User: How can a nanobody grip a mostly helical surface where small hydrophobic patches lie among charged side chains and exposed backbone? The target is a SnoaL-like protein from Alcaligenaceae.

Target: MSESVSPQERYKMIARWFEQLTLKSLDTIDTIYSPSAAFSDPFNDVVGIDRVKAVYAHMFATLDNPRFVLDRILTEDMSAFVLWTFEFQLSGQSHRIAGVTHFELDDHGLVTLHRDYWDAAKQVYEKVPLLGPVLRWLRKRMSA

Starting nanobody: EVQLVESGGGLVQAGGSLRLSCVASGITIGNNNMAWYRQPPGNERDWVATIKGDATSYADSVKGRFTVSRDNAKNTLYLQMNSLEPEDTATYYCWDAKNDIWGQGTLVTVSS

Model: It must cover those patches while finding partners for the polar groups it buries. All structures and outcomes here are computed predictions, with no binding measured. Numbering is sequential along each chain, not by antibody convention. Edits are always in the binder, and each variant is compared with the parent sequence, the best so far.

User: What does T50I+Y58M do?

Model: In CDR2, T50 rests against target L23, and Y58's backbone hydrogen-bonds to target K53. The predicted effect is neutral, so the parent stays. M58 keeps that bond, and I50 additionally reaches target A57 and A61, without evident benefit.

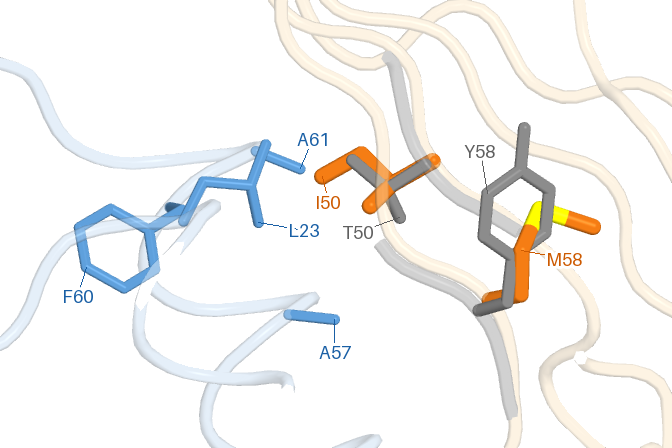
T50I+Y58M near target L23, A57 and A61, with old side chains gray, new ones orange and target residues blue. These views use one predicted model apiece and draw its polar contacts as dashes; the text counts only contacts that most of the models share.

User: And T50S+A55N?

Model: Both original residues touch target L23. The predicted effect is negative. Both replacements still touch it and N55 adds target K24, so contacts don't explain the decline.

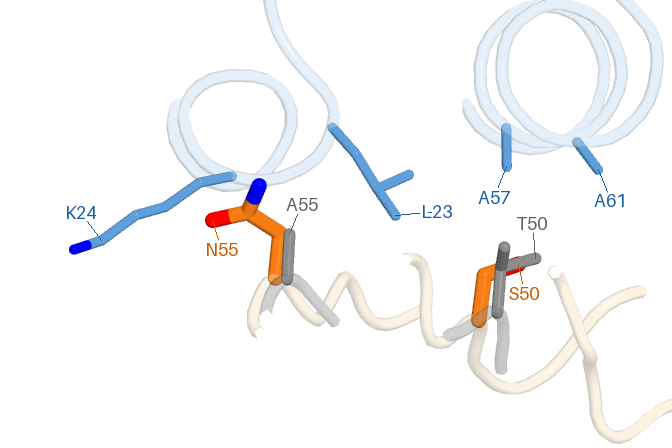
T50S+A55N beside target L23 and K24.

User: What about N33L+K52G?

Model: N33 hydrogen-bonds to the target backbone at F60 and A61, and K52 at F60. The predicted effect is strongly negative. No reliable binding arrangement emerges, perhaps because neither replacement offers side-chain hydrogen bonds.

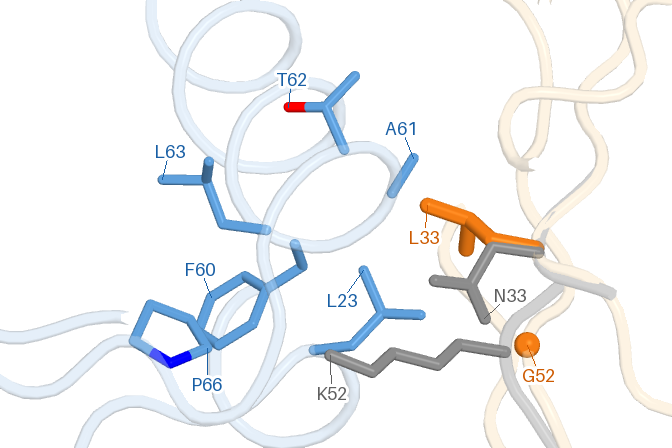
N33L+K52G overlaid on the parent's pose, near target F60 and A61.

User: T56A+Y58S?

Model: T56 grazes target L23, K24 and D27, while Y58 bonds through its backbone to target K53. Here the predicted effect is positive, and this becomes the parent sequence. These contacts are unchanged, leaving the reason unclear.

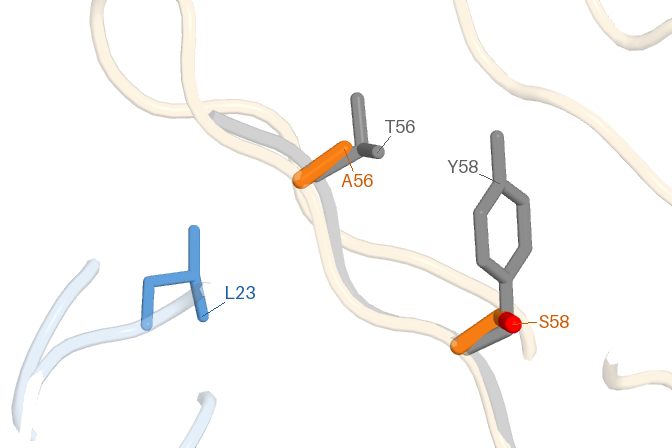
T56A+Y58S with target L23.

User: How does T50G+A56V fare?

Model: T50 sits against target L23, which A56 only brushes. The predicted effect is large and negative. G50 nearly loses that contact and V56 remains peripheral, so lost packing may contribute.

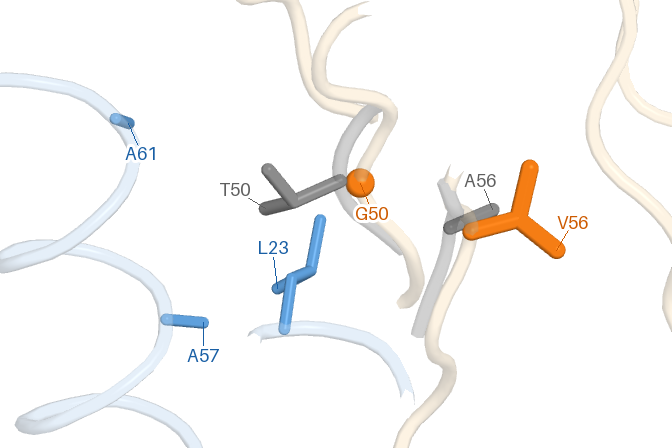
T50G+A56V near target L23, A57 and A61.

User: K52W+S57H?

Model: K52 bonds to the target backbone at F60 and L63; S57 touches target L23 and bonds to D27. A strongly negative effect is predicted. The binder's placement becomes uncertain, possibly because the rings fit poorly.

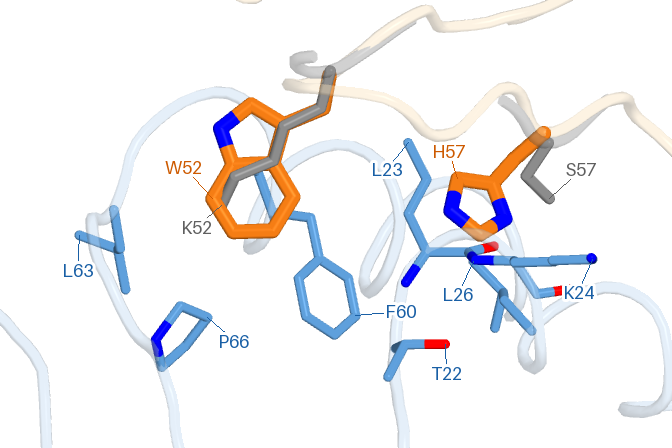
K52W+S57H overlaid on the parent's pose, near target L23, F60 and L63.

User: What happens with A55E+S57A?

Model: Both old residues contact target L23, and S57 also bonds to target D27. The predicted effect is positive, and both edits carry forward. Binder A57 keeps only the L23 contact, while E55 lies against target L23 and K24 and hydrogen-bonds to their backbone. Its carboxylate plausibly suits exposed amides at this helix's start.

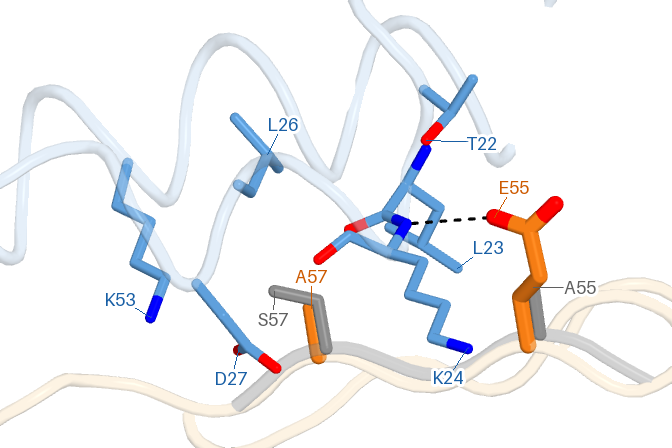
A55E+S57A beside target L23, K24 and D27.

User: And reverting with E55A+S58Y?

Model: E55 holds the target backbone at L23 and K24; S58 bonds to target K53. The predicted effect is negative. Y58 retains its backbone bond, but A55 scarcely reaches target L23, suggesting that glutamate's bonds matter.

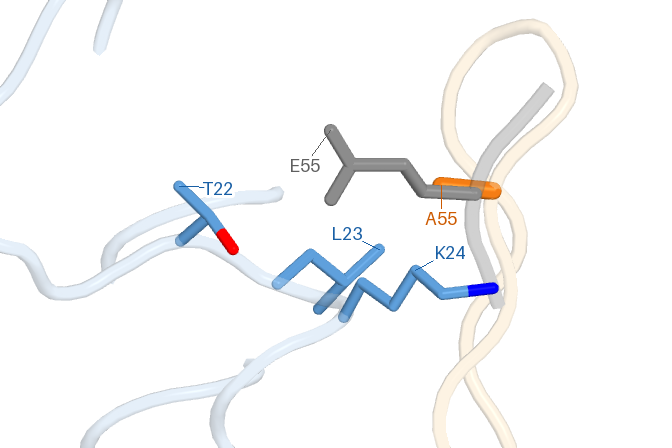
E55A beside target T22, L23 and K24.

User: N33G+M34G+K52R?

Model: N33 bonds to the target backbone at F60 and A61, K52 at F60, and M34 makes no consistent contact. This variant's predicted effect is positive, making it the parent sequence. R52 bonds to the target backbone at F60, A61 and L63 and forms a salt bridge with D64; E55 gains a bond to target T22. The glycines make little contact, but G33 may leave room for arginine's multiple hydrogen-bond donors.

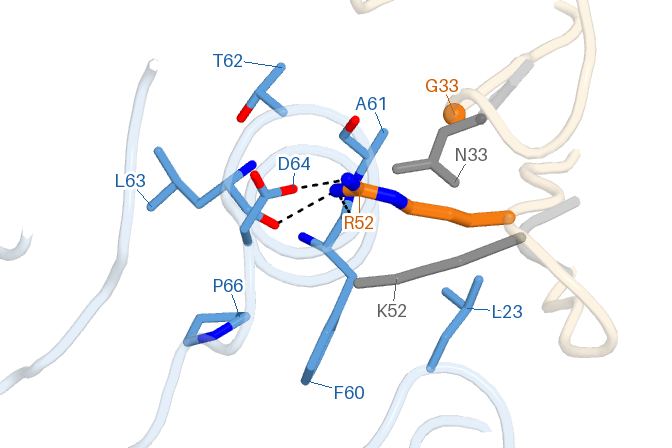
N33G+K52R near target F60, A61, L63 and D64.

User: What about G33D+E55V?

Model: G33 skims target A61, and E55 bonds to target T22, L23 and K24. The predicted effect is sharply negative. D33 presses on target A61, which R52 loses, and V55 packs without hydrogen bonds. Both polar anchors probably suffer.

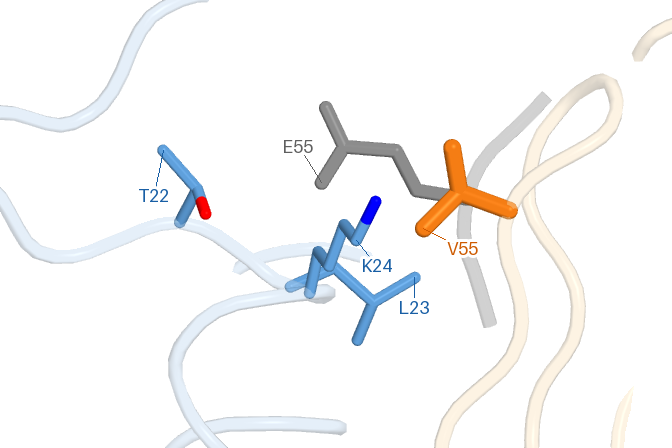
E55V beside target T22, L23 and K24.

User: T50S+S58G+A97L?

Model: T50 contacts target L23 and A57, S58 bonds to target K53, and CDR3's A97 meets target A61 and T62. Together the edits have a strongly negative predicted effect. No dependable complex emerges; leucine might crowd the helix, but no edit is isolated.

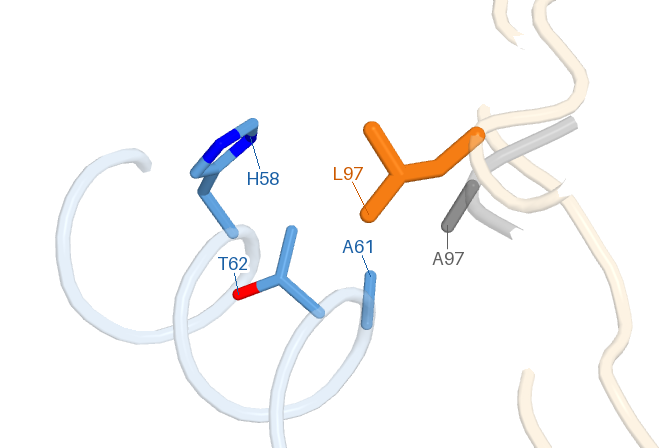
A97L near target H58, A61 and T62.

User: G33S+I51H?

Model: G33 and I51 lightly touch target A61 and L23, respectively. The predicted effect is negative. H51 stays marginal, while S33 bonds to the backbone of target A61 in place of R52, suggesting competition. E55 also loses target T22.

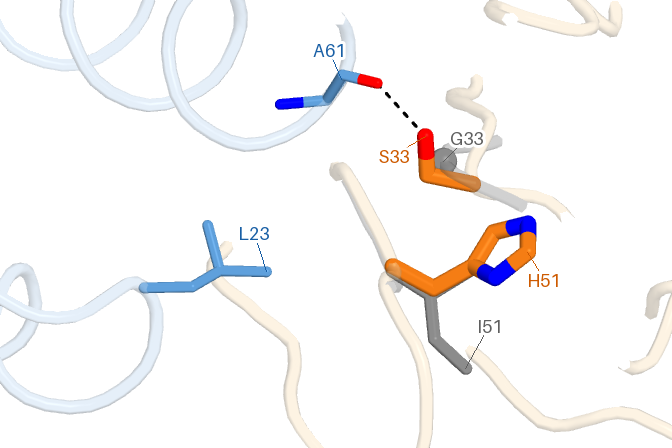
G33S+I51H with target L23 and A61.

User: How about T50Q+A56V+S58Y?

Model: T50 meets target L23 and A57, A56 grazes target L23 and K24, and S58 bonds to target K53. The prediction is a large negative effect. V56 and Y58 keep their predecessors' contacts, while Q50 bonds to target A57's backbone but leaves L23. Bonds from R52 to target A61 and E55 to target T22 disappear, so the interface may shift.

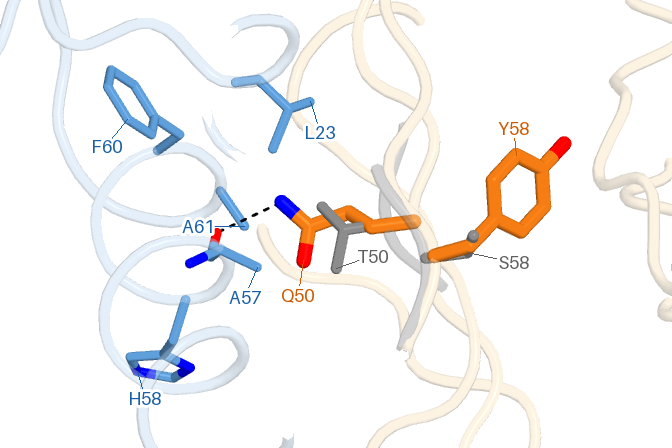
T50Q+S58Y near target L23, A57 and A61.

User: E55Y+A59R?

Model: E55 bonds to target T22, L23 and K24; A59 touches target D50. The predicted effect is negative. R59 gains a salt bridge with target D50, but Y55 merely packs, and binder S61 and K63 lose bonds to target D50 and D27. Those losses apparently outweigh the bridge.

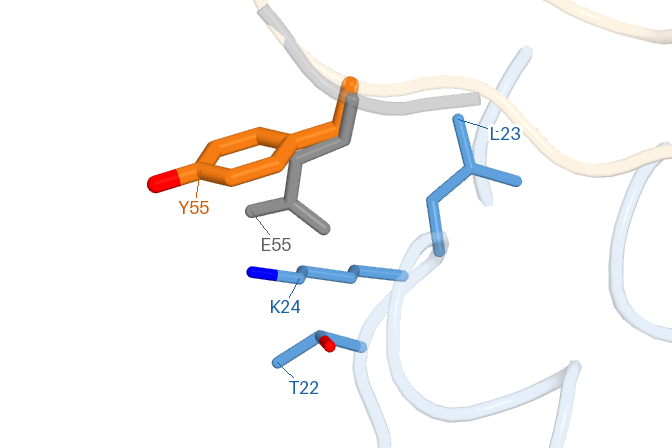
E55Y beside target T22, L23 and K24.

User: And restoring residues with G33N+A56T?

Model: G33 hardly contacts target A61, and A56 just brushes target L23 and K24. A negative effect is predicted. T56 remains peripheral, while N33 regains its bonds to the target backbone and R52 loses target A61 and D64. Asparagine seems to compete with arginine.

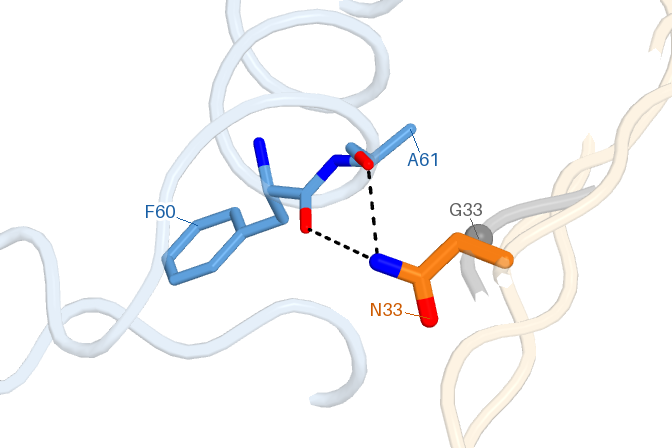
G33N with target F60 and A61.

User: R52P+E55L?

Model: R52 and E55 bond to the target backbone around A61 and L23, respectively. The predicted effect is strongly negative. No trustworthy placement is found, plausibly because neither new side chain can hydrogen-bond and proline constrains the loop.

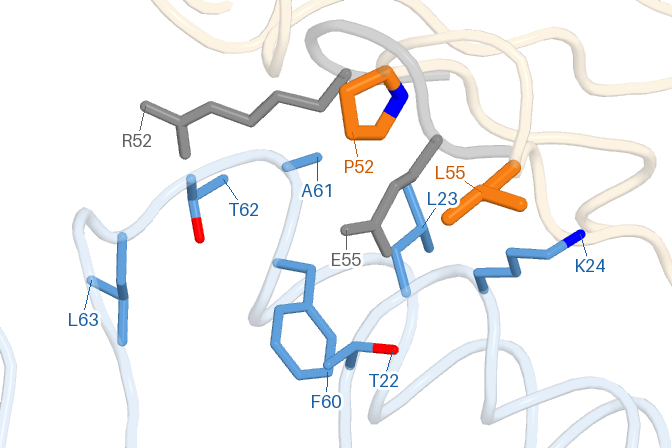
R52P+E55L overlaid on the parent's pose, near target L23, K24, F60 and A61.

User: G33L+R52F+A59L?

Model: G33 borders target A61, R52 engages that backbone and target D64, and A59 touches target D50. The predicted effect is again heavily negative. The complex is unresolved; hydrophobic replacements would likely leave these polar groups without partners.

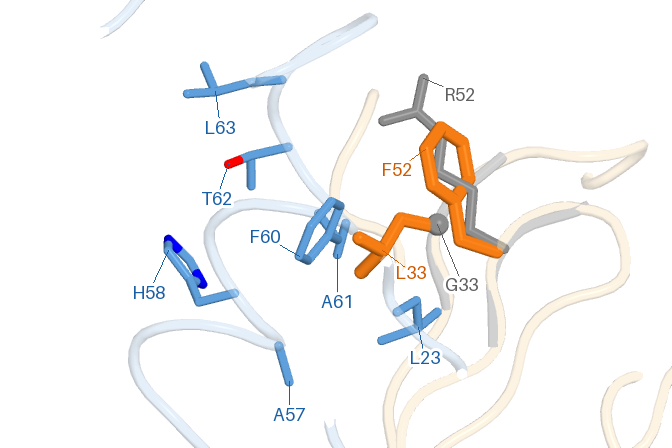
G33L+R52F overlaid on the parent's pose, near target F60, A61 and L63.

User: What does A56Y+A59S do?

Model: A56 skims target L23 and K24, while A59 rests on target D50. The predicted effect is neutral, and the parent stays. Y56 remains marginal and S59 hydrogen-bonds to target D50, perhaps offsetting the loss of R52's packing against target A61 and E55's bond to target T22.

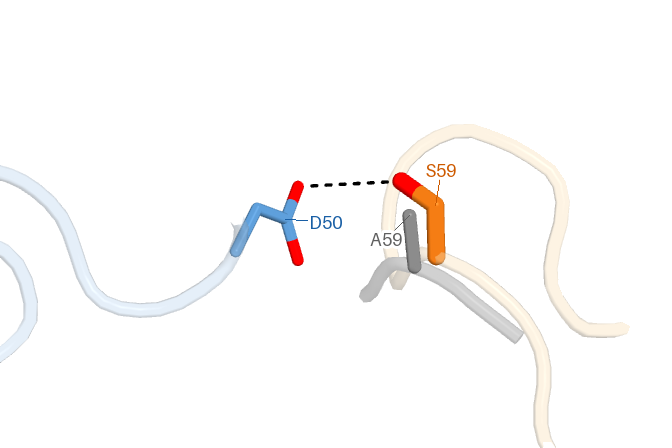
A59S beside target D50.

User: Which design is best overall?

Model: It carries N33G+M34G+K52R+A55E+T56A+S57A+Y58S, with a strongly positive predicted effect relative to the start and a confidently modelled interface.

Final sequence: EVQLVESGGGLVQAGGSLRLSCVASGITIGNNGGAWYRQPPGNERDWVATIRGDEAASADSVKGRFTVSRDNAKNTLYLQMNSLEPEDTATYYCWDAKNDIWGQGTLVTVSS

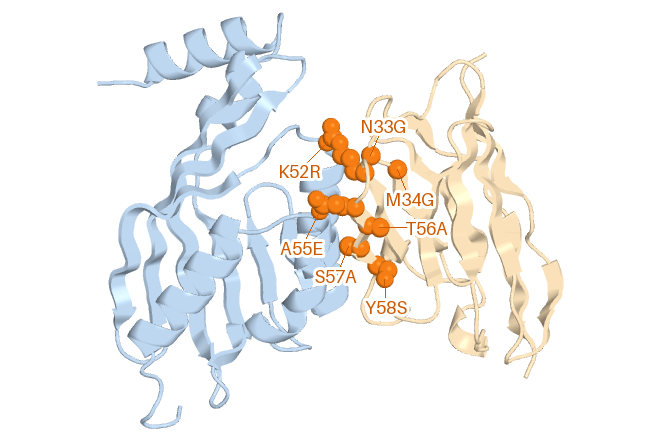
The final complex, target pale blue and binder pale orange, with side chains that differ from the start as orange spheres.

User: So what does this target want from a binder?

Model: The predictions favor two polar anchors on exposed target backbone: arginine at binder position 52, reaching target F60, A61 and L63 with a salt bridge to D64, and glutamate at 55, reaching target L23 and K24. They favor glycine at binder 33, apparently to leave arginine room, and threonine or isoleucine at 50 against target L23. Small residues at binder 56 to 59 suit the models, though tyrosine at 56 appears tolerated. Because the edits come in groups, these individual preferences are inferences.

Unchanged binder residues complete the modelled interface: W47, W95 and A97 lie along the target helix from K53 to T62, D46 and D60 pair with target R51 and K53, and S61 bonds to target D50. The predictions argue against hydrophobic replacements for either anchor, side chains at binder 33 that compete with arginine, shrinking binder 50, and gaining one contact at the expense of several existing hydrogen bonds.